Researcher: The target is the predicted N-acetyltransferase YhbS from Halolactibacillus.

Its sequence: MLTDCFRVTTHTLTPDIYIELRNKVAFKPYAYEDVVIALRHTLFSIVIFDGDKPVAIGRVVGDGRIVFFIKDVVIDPDYQRQSLGKMIMNEIDGYIDMVGCDGAYIALMATPGTEGFYEHLGFIQRPNDGLGAGMVKFLHK

The starting antibody Fv, numbered sequentially along each chain: VH: QVQLVQSGAEVKKPGSSVKVSCKASGYNFLKYFMNWVRQAPGQGLEWMGEIFPEFGIIYYNEKFKAKATITADKSTSTAYMELSSLRSEDTAVYYCARGSEHNLYLMGYWGQGTTVTVSS VL: DIQMTQSPSSLSASVGDRVTITCRASQDVLIKLNWYQQKPGKAPKLLIYYANGLESGVPSRFSGSGSGTDFTFTISSLQPEDIATYFCQQDQFDTLTFGGGTKVEIK

Predicted structure:
Amino acid sequence: MLTDCFRVTTHTLTPDIYIELRNKVAFKPYAYEDVVIALRHTLFSIVIFDGDKPVAIGRVVGDGRIVFFIKDVVIDPDYQRQSLGKMIMNEIDGYIDMVGCDGAYIALMATPGTEGFYEHLGFIQRPNDGLGAGMVKFLHK
Amino acid sequence: QVQLVQSGAEVKKPGSSVKVSCKASGYNFLKYFMNWVRQAPGQGLEWMGEIFPEFGIIYYNEKFKAKATITADKSTSTAYMELSSLRSEDTAVYYCARGSEHNLYLMGYWGQGTTVTVSS
Amino acid sequence: DIQMTQSPSSLSASVGDRVTITCRASQDVLIKLNWYQQKPGKAPKLLIYYANGLESGVPSRFSGSGSGTDFTFTISSLQPEDIATYFCQQDQFDTLTFGGGTKVEIK
């Protein structure tokens, strides 16, 4: 059974695993050097293994108290629909509950079709009557 | 096996410099941060800085930025730390330390230390 | 810089005793607090990472707990080979800092 084989680990996201999982879902590639720098400043990370194979990741950035941004929630396409996303989010919730203040701002950018999943976890979908749209800008050099 | 073998003890006069080496073996030198930590006689530990050898990414403790120069030689898998304008308070044991396999940002493996003595 | 204050600075205990060492950070380090053992004349050895993670090969009698500014390191049953100085260290911020150490001796 696949669920019996999954091992959830924390603080174990390496540059190799980061690049491997993102490449599997064709996310924008970042240079290895930039990943090394970025992960040095990551608050919390998760890797789920099937045996020795990394099959899902996630990480949290922010100030560790007031603002948290969930990034790089990536599941290997061959492992979809096996609750790996929920496993990642459970670990992230546990971390933020431990370190965050009352009223901490927890944000993410949901991929299309995942909005309901995050709403079930208590996230507020934007825009709505009281809240404007989320905004993203990509730096070009 | 992971091994970090440091250069031998040094006795130096004030105003001179010293270059401590840390030769790595048993792993991919390019994929881990190498840290430098000092311990003055009878004192605690002080982190001096770290380098990621593949790209030369260096972070210094600001206290030591004018004193220490951290470098790495990819071809010999050796990290270096050079101390300049030595003073008696620079007398210490200097350690190199590498990250753990599961988290390269920890100090999981340590060299044996290099004693640097600065005396007039 | 983040100040790391350990208590006590030294202690003596008998074999089999439970030993507790505390570490206080001057600012919130979340959970990024590590513990090291240093035997005389030897390099430090990482025992506990990120408050409560046990490093590979470290005996289970060693443990850690805490978050924020207050952390505890425990040896559940002191053994003769545990005579050493123990250091806490934070890595939440760009400059890593160590506590002053706690010397543990056998009575």

Modeller: Every structure here, and every gain, loss or lack of effect, is computed rather than measured.

Researcher: What does VH I57F do?

Modeller: Predicted affinity falls. In CDR-H2, VH Ile57 rests against the target's helical Glu33, Val36 and Ile37. Phenylalanine reaches the same residues, but the salt bridge from VL Asp94 to target Arg40 disappears, perhaps because the larger ring shifts the fit.

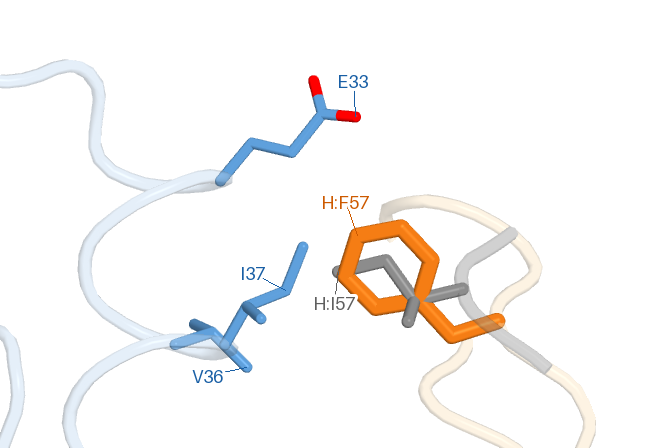
VH I57F, with the old side chain gray, the new one orange, and target Glu33, Val36 and Ile37 blue. In every panel, a dashed line is a polar contact in that particular model; the description keeps to bonds found in a majority of the models.

Researcher: And VH F33D+Y59Q with VL I31M+Q92W?

Modeller: Predicted binding is far weaker. In the baseline, VH Phe33 covers target Val36, VH Tyr59 lies against target Arg40, VL Ile31 meets target His11, Tyr95 and Met98, and VL Gln92 grazes target Leu43. This design has no reliable placement, so its contacts are unknown. A charge beside the nonpolar valine could be costly, but no change is isolated.

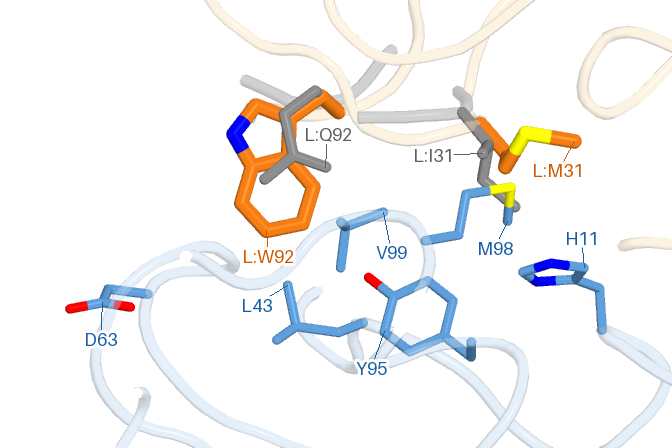
VL I31M+Q92W overlaid on the baseline pose, near target His11, Leu43, Tyr95 and Met98.

Researcher: What about VH E50D+I57Y+N103S+Y105F?

Modeller: That is computed to be strongly unfavorable, with no dependable pose. Besides enlarging VH Ile57, it alters the salt bridge from VH Glu50 to target Arg40 and the hydrogen bonds from VH Asn103 and Tyr105 to the target backbone at His11 and Val36, respectively. Aspartate and serine are shorter, and phenylalanine lacks the hydroxyl, so even these conservative changes may break polar contacts.

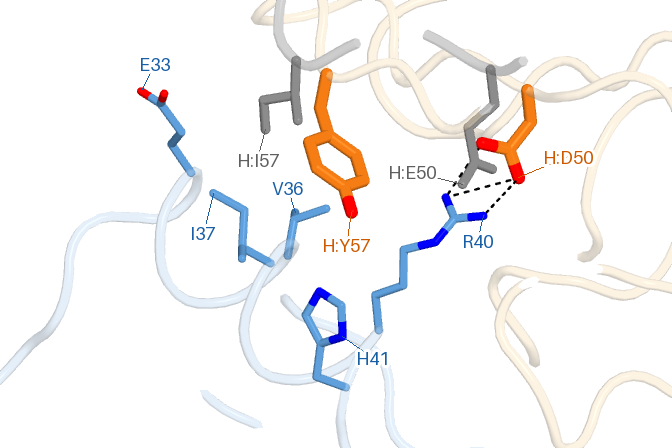
VH E50D+I57Y beside target Glu33, Val36, Ile37 and Arg40.

Researcher: How does VH K31Y+F33W+Y105R fare?

Modeller: Predicted affinity is much lower. VH Lys31 loses the charge that pairs with target Asp16, VH Phe33 grows beside target Val36, and VH Tyr105 becomes a cation where it lay against target Leu39 and Arg40. Crowding and repulsion are plausible, though the new pose is too uncertain to tell.

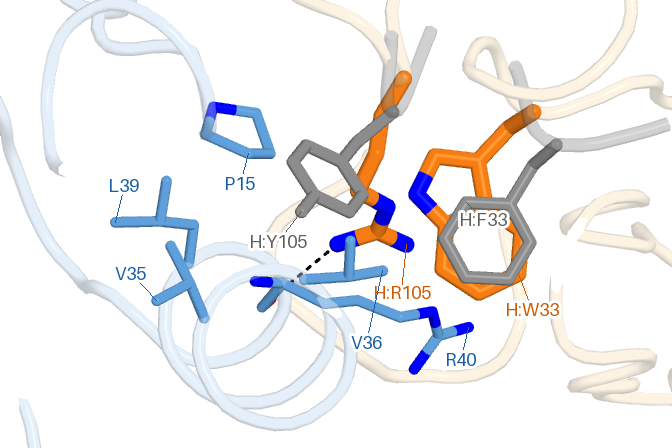
VH F33W+Y105R with target Val36, Leu39 and Arg40.

Researcher: What happens with VL I31T?

Modeller: Predicted affinity rises, and this becomes the baseline. The CDR-L1 isoleucine presses against target His11, Tyr95 and Met98, whereas threonine only brushes them and target Val99. VH Tyr105 also gains a hydrogen bond to the backbone of target Arg40. A smaller, more polar residue may let the Fv settle better.

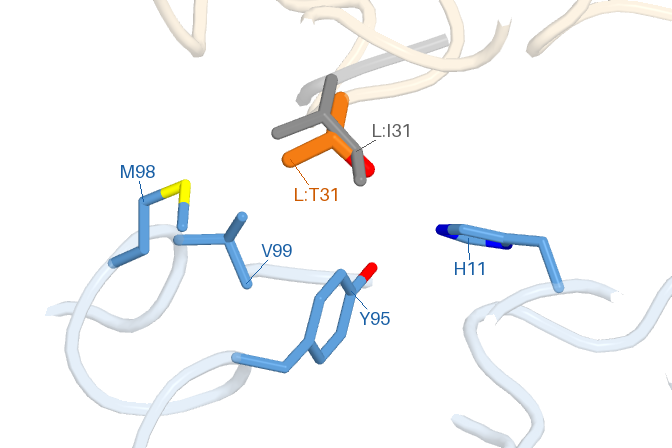
VL I31T among target His11, Tyr95, Met98 and Val99.

Researcher: And VH I58L with VL L30V+L96Y?

Modeller: The set is predicted to be helpful and is carried forward. In CDR-L3, VL Leu96 has no lasting target contact, while tyrosine lies against target Arg40 and hydrogen bonds to it. VL Val30 keeps leucine's contacts with target Gly64 and Val99 and adds Tyr95. VH position 58 stays out of contact. Elsewhere, VH Leu104 reaches target Thr14, and target Arg40 gains a backbone hydrogen bond with VL Asp94 while losing the one with VH Tyr105. The new tyrosine is a plausible contributor, but its share is unknown.

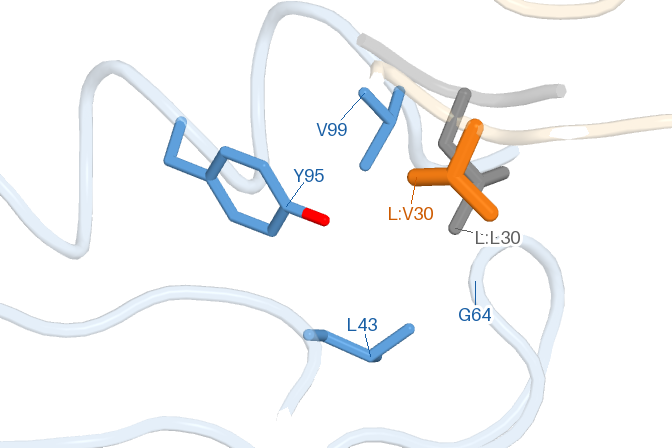
VL L30V near target Gly64, Tyr95 and Val99.

Researcher: What does VH F52Y do?

Modeller: It is predicted to be harmless but no improvement, so the baseline stays. Either ring sits against target Tyr32 and Val36, and the hydroxyl finds no evident partner. VH Leu104 loses touch with target Thr14, apparently at little cost.

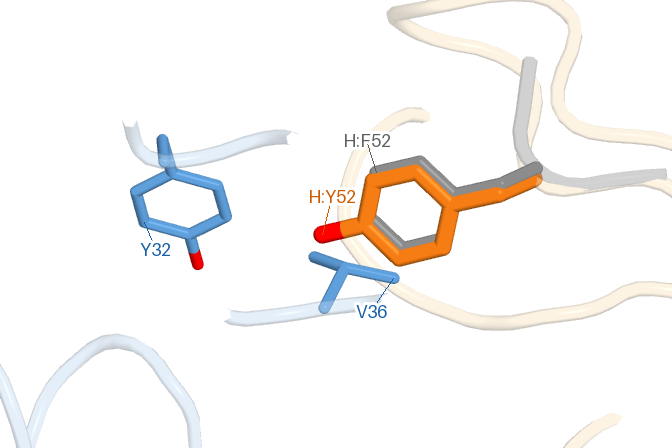
VH F52Y beside target Tyr32 and Val36.

Researcher: How about VH I57R+Y105D with VL V30T?

Modeller: Predicted affinity falls sharply, and no trustworthy pose emerges. VH Ile57 and Tyr105 cover the target helix around Val36, while VL Val30 meets target Gly64, Tyr95 and Val99. Charged or polar replacements probably suit this largely nonpolar packing poorly.

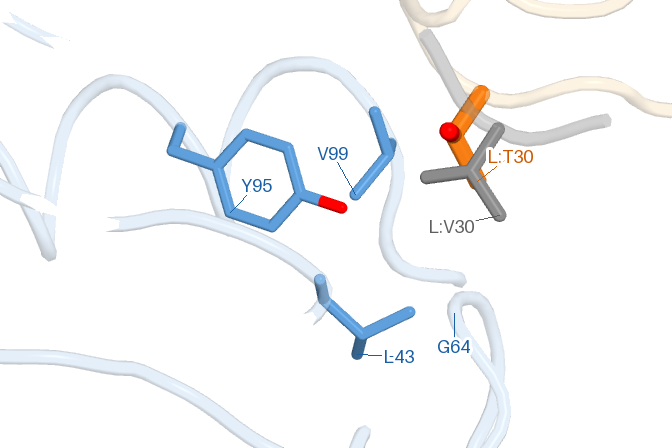
VL V30T with target Gly64, Tyr95 and Val99.

Researcher: And VH F33L+L104A with VL T31F?

Modeller: These are predicted to be very harmful together. They shrink VH Phe33 over target Val36 and VH Leu104 over target Thr14 and Pro15, and add bulk where VL Thr31 meets target Tyr95. Gaps on one side and crowding on the other could explain it, but the design cannot be placed reliably.

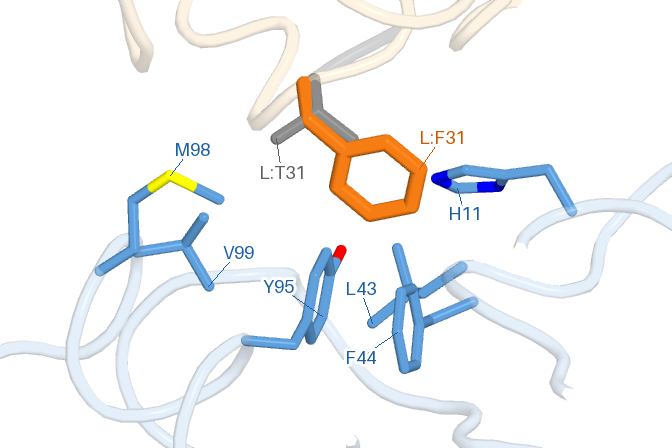
VL T31F overlaid on the baseline pose, near target His11, Tyr95 and Met98.

Researcher: What about VH Y105G alone?

Modeller: Predicted binding is far weaker. This CDR-H3 tyrosine hydrogen bonds to the backbone of target Val36 and lies against target Leu39 and Arg40. Glycine maintains none of that, and VH Leu104 slips off target Thr14. Here the loss traces to one position, though the roles of ring, hydroxyl and loop flexibility remain entangled.

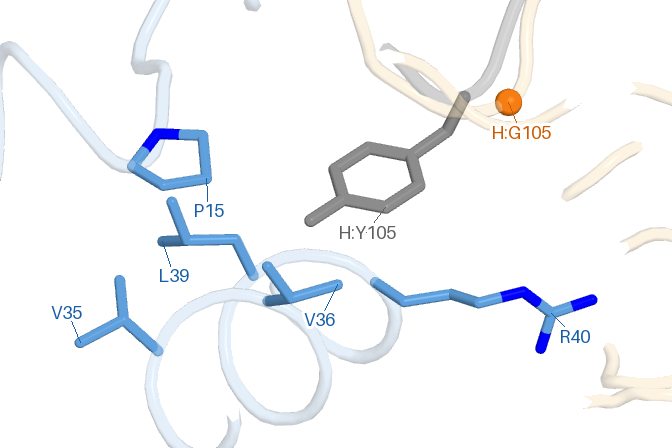
VH Y105G facing target Val36, Leu39 and Arg40.

Researcher: What comes of VH S100A+L104I with VL G53N+F93S?

Modeller: Predicted affinity is higher, making this the baseline. In CDR-L2, VL Asn53 hydrogen bonds to target Thr10, a strand residue that glycine does not engage. VH Ile104 keeps leucine's contact with target Pro15 but not Thr14. VH position 100 and VL position 93 make no persistent contact before or after. The new bond may explain the gain, although indirect effects are possible.

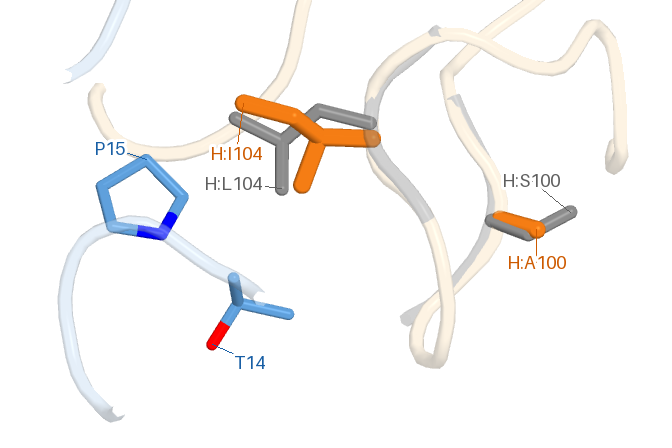
VH S100A+L104I with target Thr14 and Pro15.

Researcher: And VH E50P+Y59M with VL Y49W+Y50K?

Modeller: The combination is computed to be highly unfavorable. Proline removes the salt bridge from VH Glu50 to target Arg40, although VH Met59 still touches that arginine. VL Lys50 retains contact with target His11, and framework VL Trp49 leans on that histidine where tyrosine only grazed it. With packing largely preserved, the lost charge pair or backbone strain from proline is a reasonable suspect.

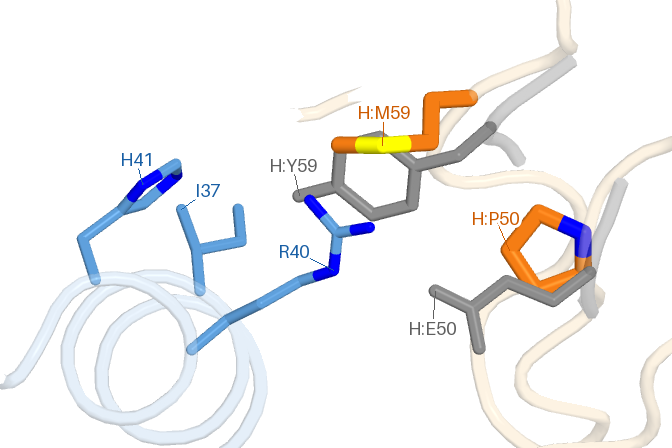
VH E50P+Y59M near target Ile37, Arg40 and His41.

Researcher: How does VL Y50W do?

Modeller: Predicted affinity is lower. Both tyrosine and tryptophan rest against target His11, so the contacts do not explain the drop.

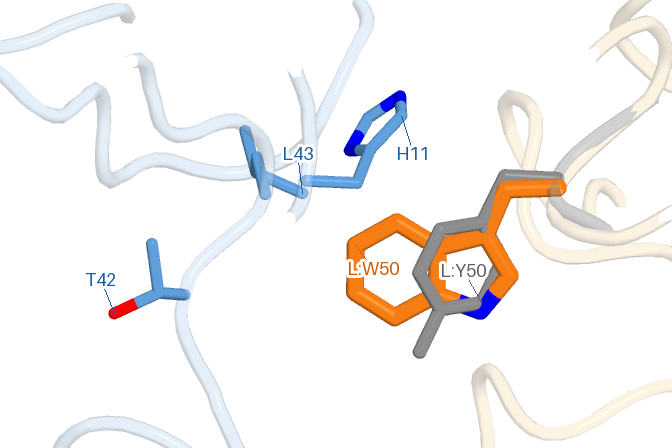
VL Y50W beside target His11, Thr42 and Leu43.

Researcher: What about VH F55G with VL K32E+Y49D+N53G?

Modeller: Predicted binding is weaker. Removing the VH Phe55 ring gives up contact with target Tyr32 and Glu33. VL Glu32 lacks lysine's hydrogen bond to the backbone of target Thr42 and only skims target Leu43. VL Asp49 loses a faint touch on target Thr10 and His11, and VL Gly53 drops the bond to Thr10. Any of these losses could contribute.

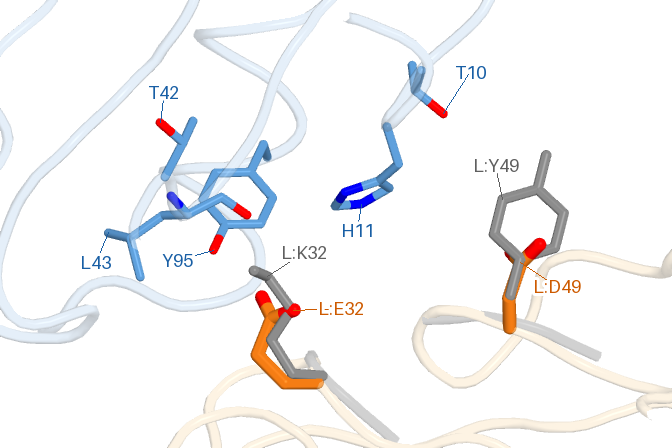
VL K32E+Y49D with target Thr10, His11, Thr42 and Leu43.

Researcher: Which design is best overall?

Modeller: The one carrying VH I58L+S100A+L104I and VL L30V+I31T+G53N+F93S+L96Y. Its predicted binding is far stronger than the starting design's, and its interface is modelled with confidence.

Its sequence: VH: QVQLVQSGAEVKKPGSSVKVSCKASGYNFLKYFMNWVRQAPGQGLEWMGEIFPEFGILYYNEKFKAKATITADKSTSTAYMELSSLRSEDTAVYYCARGAEHNIYLMGYWGQGTTVTVSS VL: DIQMTQSPSSLSASVGDRVTITCRASQDVVTKLNWYQQKPGKAPKLLIYYANNLESGVPSRFSGSGSGTDFTFTISSLQPEDIATYFCQQDQSDTYTFGGGTKVEIK

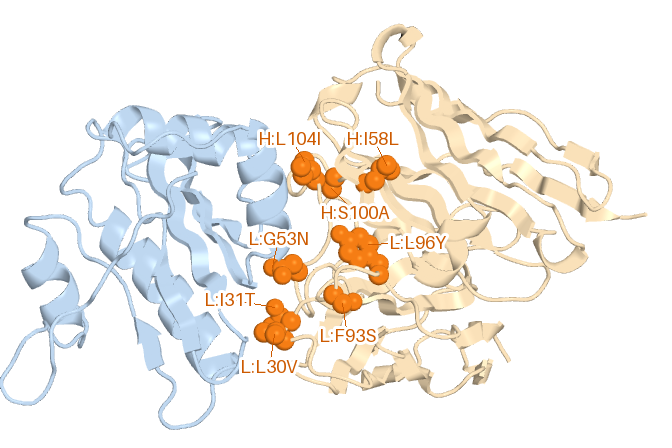
The whole final complex, with the target pale blue, the binder pale orange, and side chains that differ from the start as orange spheres.

Researcher: So what does this target want from a binder?

Modeller: The predictions favor surrounding target Arg40 with acids, VH Glu50 and VL Asp94, and tyrosines, VH Tyr59, VH Tyr105 and VL Tyr96. Among these, VH Tyr105 has the clearest individual support. The neighboring helical surface takes hydrophobic side chains: VH Phe33, Phe55 and Ile57, with phenylalanine or tyrosine at VH position 52.

Farther out, the favored design hydrogen bonds to target Thr10, His11 and Thr42 through VL Asn53, VH Asn103 and VL Lys32, respectively, pairs VH Lys31 with target Asp16, and keeps VL positions 30 and 31 compact. The predictions argue against larger aromatics at VH 57 or VL 50 and against stripping VH Tyr105. Less directly, the combined changes warn against putting charges into nonpolar packing or disrupting the salt bridges.